Designing a nanobody against 2-iminobutanoate/2-iminopropanoate deaminase

The target is 2-iminobutanoate/2-iminopropanoate deaminase, an enzyme that hydrolyses reactive intermediates of amino acid metabolism.

Target sequence: MEITRLHVGKRLSEVAIHNNTIYLAGQIAEDTTQGIVGQTREVLGHVDRLLMEAGSDKTCILSCQIYIADMKDFDGMNEVWDDWVASGHTPPRATVEAKLANPACLVEIVIIAAER

Starting nanobody: QVQLQESGGGLVQAGGSLRLSCAASGSTSSLDYMGWYRQAPGKQRELLASILGGGRTKYADSVKDRFTISRDNAKNTVYLQINSLKPEDTAVYYCNSSSGREYRKYNDYWGQGTQVTVSS

Modelled complex:
Amino acid sequence: MEITRLHVGKRLSEVAIHNNTIYLAGQIAEDTTQGIVGQTREVLGHVDRLLMEAGSDKTCILSCQIYIADMKDFDGMNEVWDDWVASGHTPPRATVEAKLANPACLVEIVIIAAER
Amino acid sequence: QVQLQESGGGLVQAGGSLRLSCAASGSTSSLDYMGWYRQAPGKQRELLASILGGGRTKYADSVKDRFTISRDNAKNTVYLQINSLKPEDTAVYYCNSSSGREYRKYNDYWGQGTQVTVSS
């Protein structure tokens, strides 16, 4: 099967689709002056948009990896997540602390989803 | 920057058809996604159909038998053929596109909309 890509840049693509499976690049906030709640809202909004463009939605997420810069922000990230996640369709998720490529980023989320 | 311009709306009797056009101009080389939406007064904006750069299409269940999306890459234009129109299809129809960049400047582009009015 061929690979369909969306938003292809010089260094990365935001989306790759292969064999009914959607892979998102790691999602981060545009406005990194915000705290964890604001950054997480932006990140999950990007996930929603990209999944929609790829023909899917958050009920079809197969895997979710969350990286946070500091575990002190775990509860703030989850506050946004718990309000956002699809009731009855919560995805497998792991959350770990990591030094992110941009030190102003507090959270990065990597998603794999099925096509609808 | 990308500018989107819809056209092709108008007044049509029930059972009729229209072809809506969305012409894109500006920095169009990054437009991998094009979608058509509609919004009736007092209702939420509804995604109807989408098309990717490779021609892959998706449709909302409510319209999949009546609407067809297509694109002409040479003209940077996306079309929505809307057939068997009903009064409940009355709405402003919008096209939408976006581009992604490294580290995420998603530029979400909307046209100004074209009115479709279906009389019974």

The site spans strand residues such as Thr4, Leu6 and Glu14, a helical surface bearing His46, Arg49, Leu50, Met52 and Glu53, and loops containing His7, Ile28 and Glu115. Numbering runs sequentially along each chain, without an antibody scheme.

Nothing here is measured: the structures are predictions, and a computed interface score decides each outcome. Every mutant is made from, and compared with, the working design, meaning the best nanobody so far.

1. Ser98 to Gly, in CDR3, is predicted to be harmful. The serine hydrogen bonds to the target's Glu53, whereas the mutant has no reliable pose. Losing the hydroxyl probably removes an anchor to the helix, so serine stays.

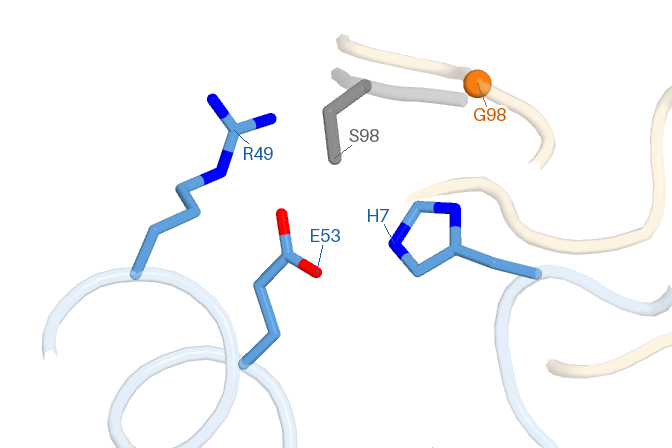
Ser98 to Gly near the target's His7, Arg49 and Glu53, with the old side chain gray, the new orange and target residues blue. Here and below, any dashes link polar atoms that lie close in one sampled model; some don't hold up in repeat predictions, and the text doesn't count them.

2. Arg56 to Phe in CDR2, with Ser99 to Leu in CDR3, gives a poorer predicted binder. Arg56 forms a salt bridge with the target's Glu115, which phenylalanine cannot replace, while Ser99 only grazes the target's His7. The mutant cannot be placed confidently, and although the lost charge is a plausible cause, neither mutation is tested alone. Both are dropped.

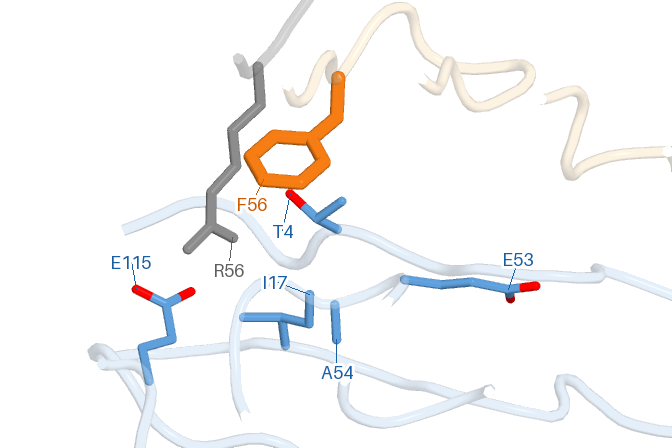
Arg56 to Phe, with the target's Thr4, Ile17, Glu53 and Glu115.

3. Leu52 to Ile in CDR2, with Ser99 to Arg, is superior by the score, and both enter the working design. Isoleucine keeps leucine's packing against the target's Leu6 and also reaches its Thr4. Arg99, like serine, merely brushes the target's His7, while the nanobody's Arg101 gains a hydrogen bond to the target's Gly26 backbone. The credit cannot be divided between the mutations.

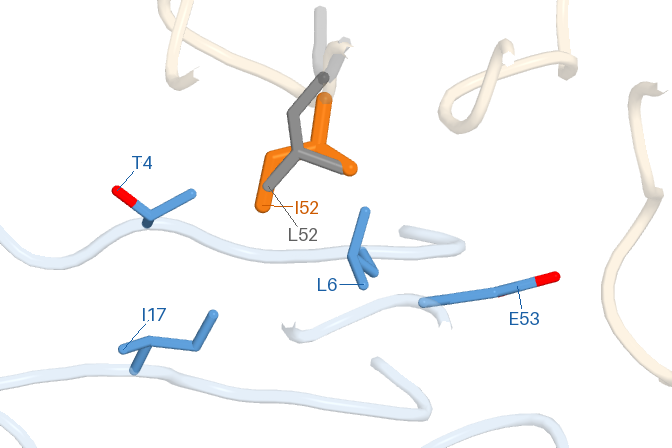
Leu52 to Ile, with the target's Thr4, Leu6, Ile17 and Glu53.

4. Ser98 to Ile is predicted to be very harmful and is rejected. Isoleucine cannot hydrogen bond to the target's Glu53, and no dependable pose emerges. Since glycine also does poorly, the position seems to need a small polar group.

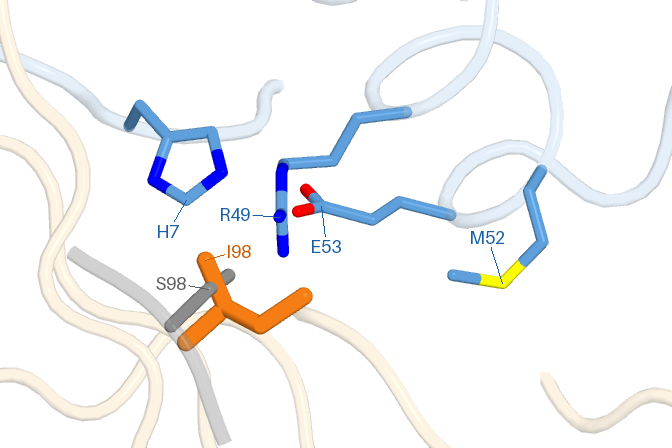
Ser98 to Ile, with the target's His7, Arg49, Met52 and Glu53.

5. Gly100 to Tyr, in CDR3, yields a better predicted binder and is kept. Glycine offers only a backbone hydrogen bond to the target's His7. Tyrosine instead packs against the target's His7, Glu14, His46 and Leu50 and hydrogen bonds to His46, apparently filling space between strand and helix. Meanwhile, the nanobody's Arg104 takes over from Arg101 in bonding to the target's Glu14 and Gly26.

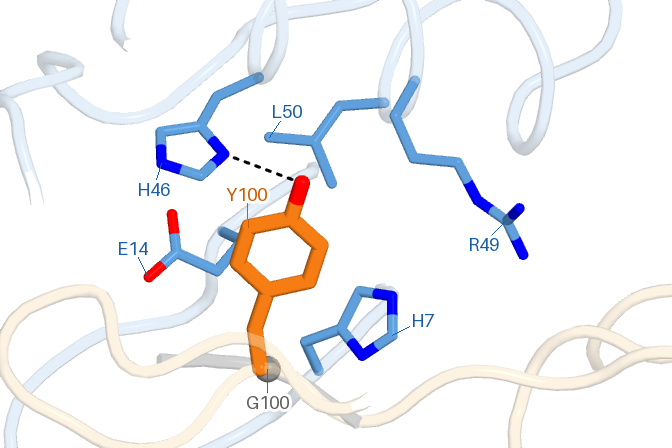
Gly100 to Tyr, with the target's His7, Glu14, His46, Arg49 and Leu50.

6. Asp32 to Asn, in CDR1, is far inferior by the score, so aspartate stays. It rests against the target's Leu6 and hydrogen bonds to the backbone of His7. Asparagine is similar in size and can also form hydrogen bonds, yet the mutant has no trustworthy pose. The contacts do not explain why.

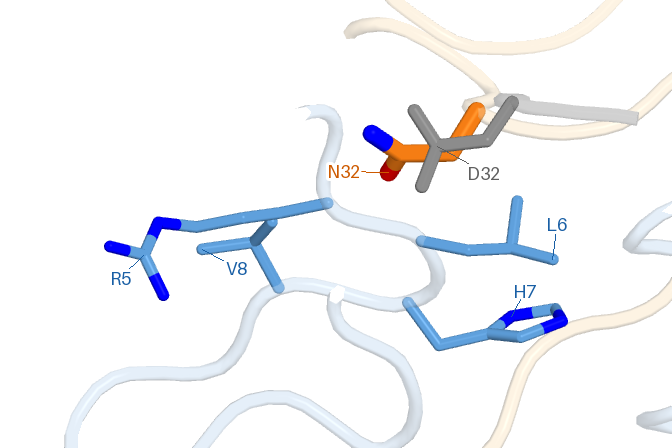
Asp32 to Asn, with the target's Arg5, Leu6, His7 and Val8.

7. Ile52 to Lys makes a much poorer predicted binder and is discarded. Isoleucine lies against the target's Thr4 and Leu6, but the mutant's placement is uncertain. A charged side chain probably suits this largely nonpolar patch badly.

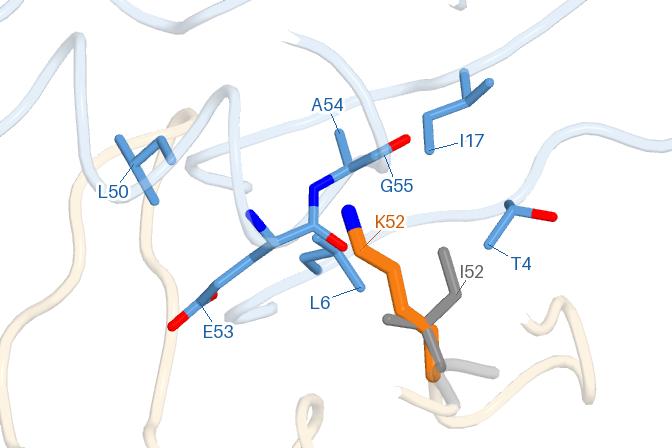
Ile52 to Lys, laid onto the earlier pose, with the target's Thr4, Leu6 and Ile17.

8. Arg104 to Gly, in CDR3, is predicted to be helpful and joins the working design. Arginine forms a salt bridge with the target's Glu14, bonds to its Gly26 backbone and packs on its Ile28; glycine only skims that region. The nanobody's Tyr100 trades its hydrogen bond to the target's His46 for packing on Arg49, and Tyr106 loses a hydrogen bond to that arginine. Improvement despite these losses suggests that the loop fits better without a side chain here.

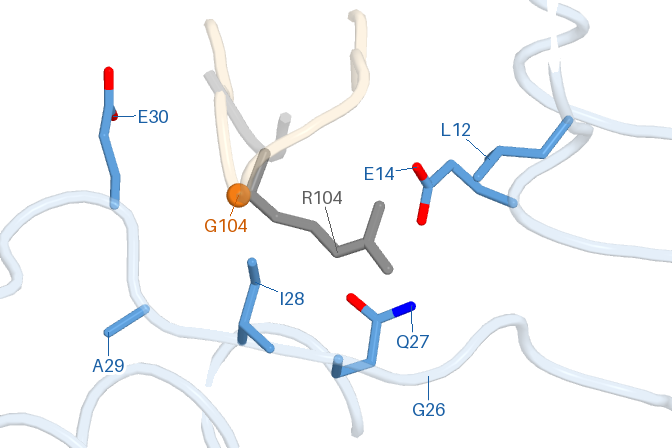
Arg104 to Gly, with the target's Glu14, Gly26, Ile28, Ala29 and Glu30.

9. Tyr103 to Gly, next door in CDR3, is superior by the score and is carried forward. Tyrosine makes only glancing contact with the target's Arg11 and Ile28 to Glu30, and glycine still brushes the latter stretch. The nanobody's Tyr33 gains packing on the target's Arg49. Removing a little-used ring may let the loop settle.

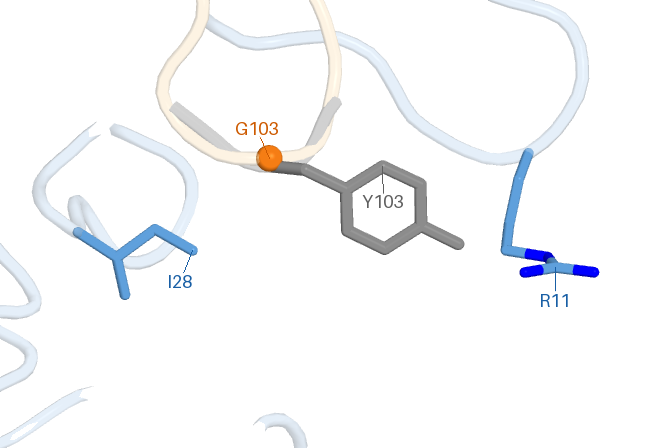
Tyr103 to Gly, with the target's Arg11 and Ile28.

10. Ile52 to Leu with Tyr100 to Lys is inferior by the score, and neither is kept. Both residues at 52 pack on the target's Leu6. Lysine retains most of tyrosine's contacts, including a backbone hydrogen bond to the target's His7 that has returned in the working design. It adds a salt bridge to the target's Glu14 and a hydrogen bond to Gln27, but it loses Arg49, as does the nanobody's Tyr33. The ring may matter more than the new polar bonds, though the paired mutation leaves this open.

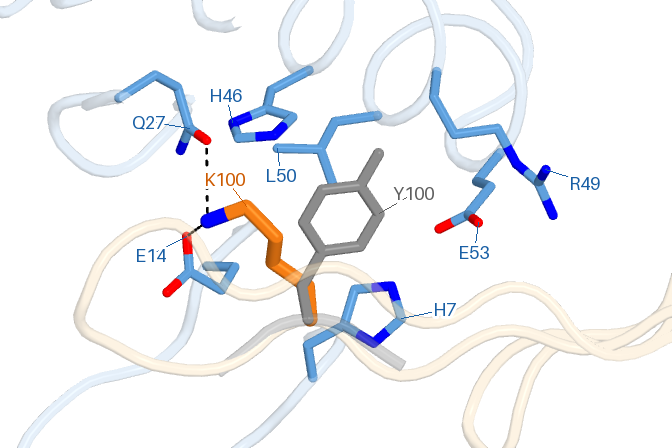
Tyr100 to Lys, with the target's His7, Glu14, Gln27, His46, Arg49 and Leu50.

11. Tyr106 to Gly, in CDR3, is predicted to be very harmful, and tyrosine remains. Its ring packs against the target's His46, whereas glycine just grazes the target's Glu30. Unlike the ring at 103, this one appears to support the interface.

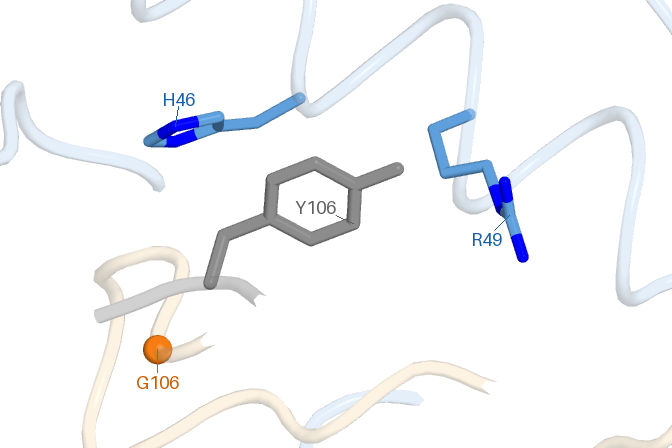
Tyr106 to Gly, with the target's His46 and Arg49.

12. Gly104 to Asn gives a far poorer predicted binder and is rejected. In the working design, the glycine backbone now hydrogen bonds to the target's His46. Asparagine bonds instead to the target's Ala29 backbone and Asn102, and the pose shifts. The nanobody's Asp32 gains contacts, but Tyr33 loses the target's Arg49 and Met52, and Ser98 loses Glu53. The new bonds seem to cost the grip on the helix.

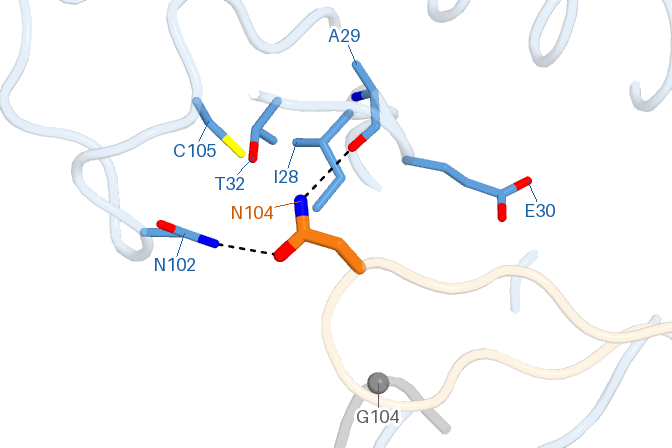
Gly104 to Asn, the old binder laid onto the new pose, with the target's Ile28, Ala29, Glu30 and Asn102.

13. Asn96 to Leu, in CDR3, is much inferior by the score and is dropped. Asparagine hydrogen bonds to the target's Arg49; leucine scarcely reaches it, and the nanobody's Tyr33 loses its packing there too. This position probably needs a hydrogen bond acceptor.

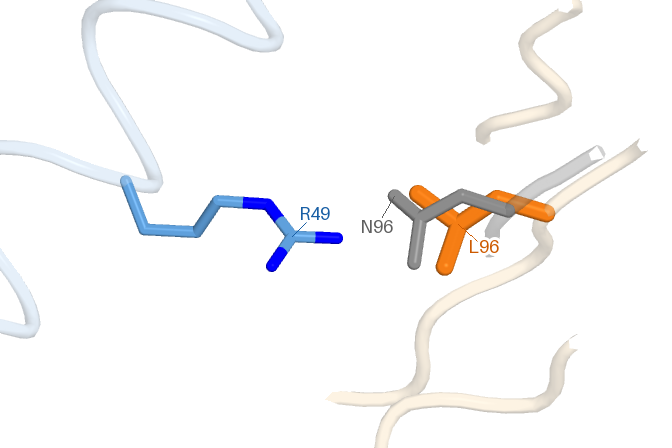
Asn96 to Leu, with the target's Arg49.

14. Gly104 to Lys is predicted to be strongly harmful, so glycine stays. Lysine recreates the earlier arginine's contacts with the target's Glu14, Gly26 and Ile28, but the backbone bond to His46 goes. The nanobody's Tyr100 also loses its bond to the target's His7, and Glu102 its salt bridge with the target's Arg11. One attractive charge pair apparently unsettles the rest of the loop.

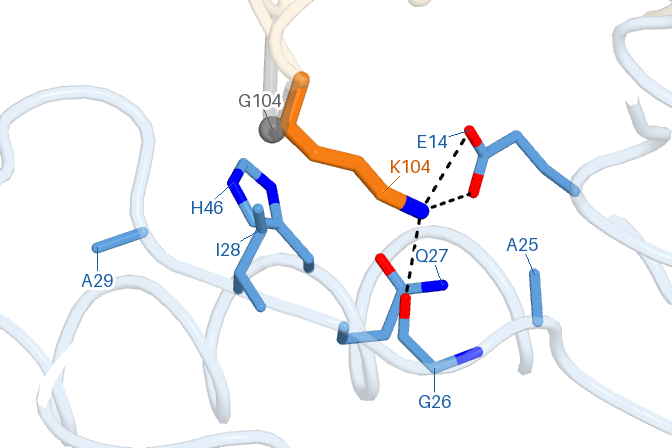
Gly104 to Lys, with the target's Glu14, Gly26, Ile28 and His46.

15. Lys58 to Tyr in CDR2, with Gly104 to Arg, produces a much poorer predicted binder; neither is retained. Lys58 packs on the target's Gly55, which tyrosine hardly meets. Arg104 makes only faint contacts in place of the bond to the target's His46, and the nanobody's Glu102 leaves the target's Leu12. This fits a preference for glycine at 104, but either mutation could contribute.

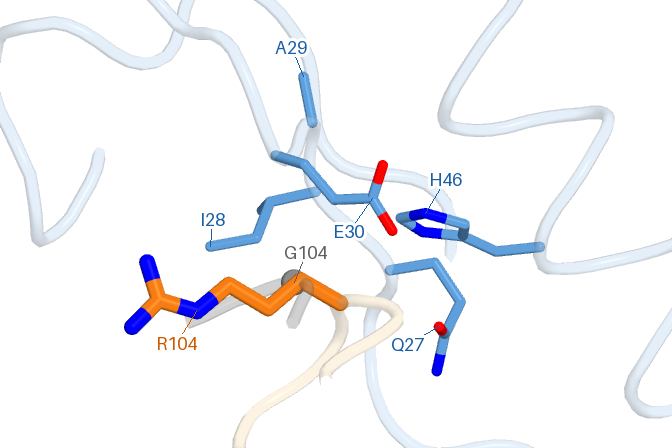
Gly104 to Arg, with the target's Ile28, Ala29, Glu30 and His46.

16. Ile52 to Thr with Gly104 to Glu is far inferior by the score, and both are discarded. No credible pose remains. Threonine offers less nonpolar surface to the target's Leu6, and glutamate may disturb the backbone bond to the target's His46, but these effects cannot be separated.

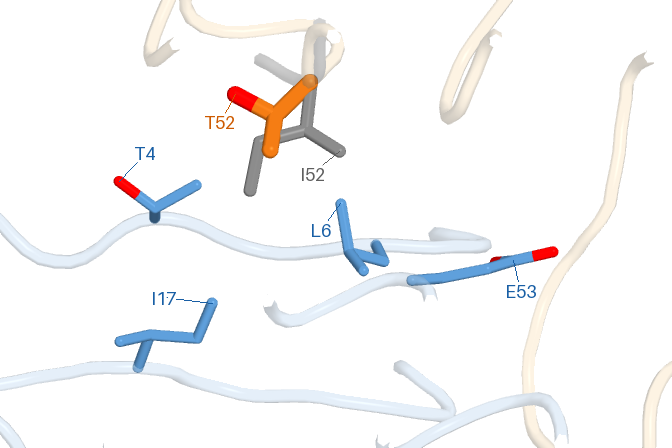
Ile52 to Thr, laid onto the earlier pose, with the target's Thr4, Leu6 and Ile17.

17. Tyr100 to Asp is predicted to be very harmful and is not adopted. Tyrosine spans the target's His7, Glu14, His46, Arg49 and Leu50, while the mutant lacks a reliable pose. Aspartate is probably too short to fill this space and may repel Glu14.

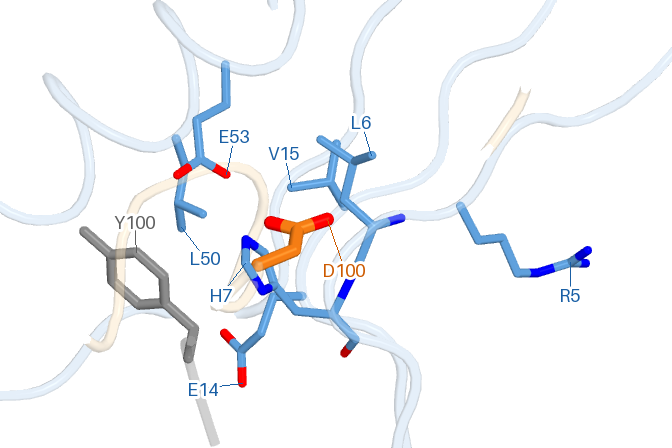
Tyr100 to Asp, laid onto the earlier pose, with the target's His7, Glu14, Leu50 and Glu53.

18. Tyr33 to Leu in CDR1, with Gly103 to Leu, makes a far poorer predicted binder, leaving the working design unchanged. Tyr33 covers the target's Arg49, Met52 and Glu53, and Gly103 sits lightly by the target's Ile28 to Glu30. With no convincing pose for the mutant, the lost ring, the added bulk or both may be responsible.

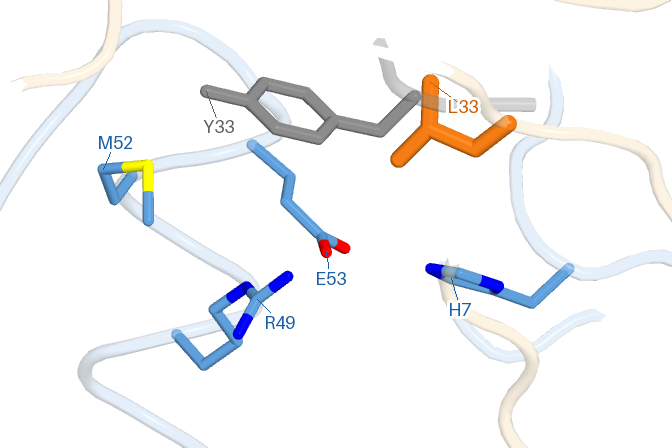
Tyr33 to Leu, with the target's His7, Arg49, Met52 and Glu53.

19. Asp32 to Ser, with Asp108 to Leu in CDR3, is predicted to be helpful, and both are kept. Serine preserves the packing on the target's Leu6 and the bond to its His7 backbone. Leucine replaces a salt bridge to the target's Arg49 with packing, while the nanobody's Tyr33 loses that residue. Arginine's side chain can accept nonpolar partners, but neither mutation can be credited alone.

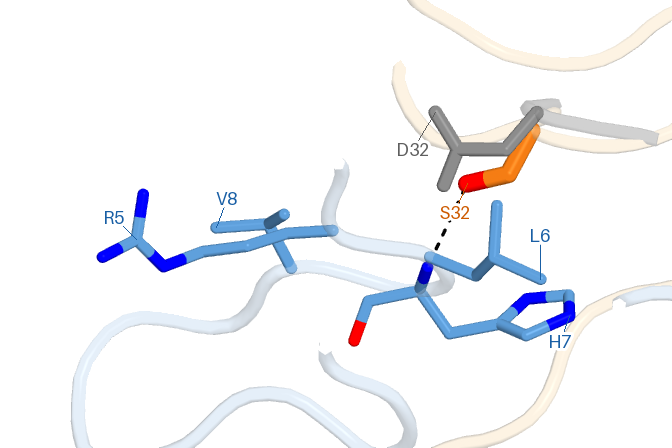
Asp32 to Ser, with the target's Arg5, Leu6, His7 and Val8.

This last mutant is the best overall, far superior to the start by the score, with a confidently predicted interface. It carries Ser32, Ile52, Arg99, Tyr100, Gly103, Gly104 and Leu108.

Final nanobody: QVQLQESGGGLVQAGGSLRLSCAASGSTSSLSYMGWYRQAPGKQRELLASIIGGGRTKYADSVKDRFTISRDNAKNTVYLQINSLKPEDTAVYYCNSSRYREGGKYNLYWGQGTQVTVSS

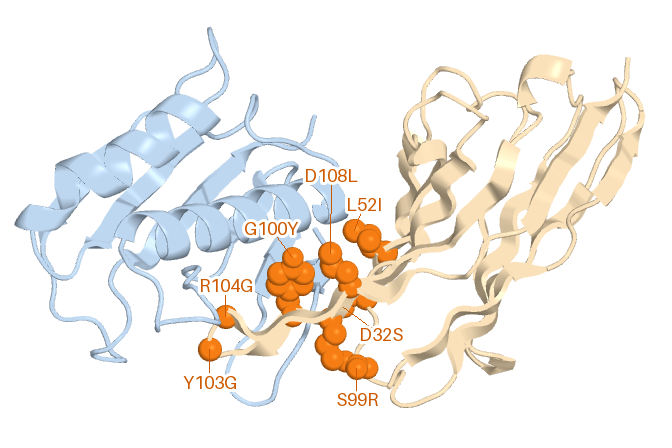
The final complex, with the target pale blue, the nanobody pale orange and side chains that differ from the start as orange spheres.

Against the target's helix, the predictions favor tyrosine at nanobody position 100, reaching across to His7 and Glu14, and another at 106, against His46. They favor small polar residues alongside: Asn96 for the target's Arg49 and Ser98 for its Glu53. Near the target's Leu6, they favor a branched hydrophobic residue at 52 and serine or aspartate at 32. Glycine is preferred at 103 and 104, where the loop passes close to the target. Tyr33 on the target's Met52, Arg56 paired with its Glu115 and Leu108 on its Arg49 also belong to the favored interface, although each is tested only alongside another mutation.

The predictions argue against lysine at 52, aspartate at 100, asparagine at 32, loss of the ring at 106, nonpolar replacements at 96 or 98, and every side chain tried at 104. A new salt bridge to the target's Glu14 is not enough to improve predicted binding when the surrounding contacts suffer.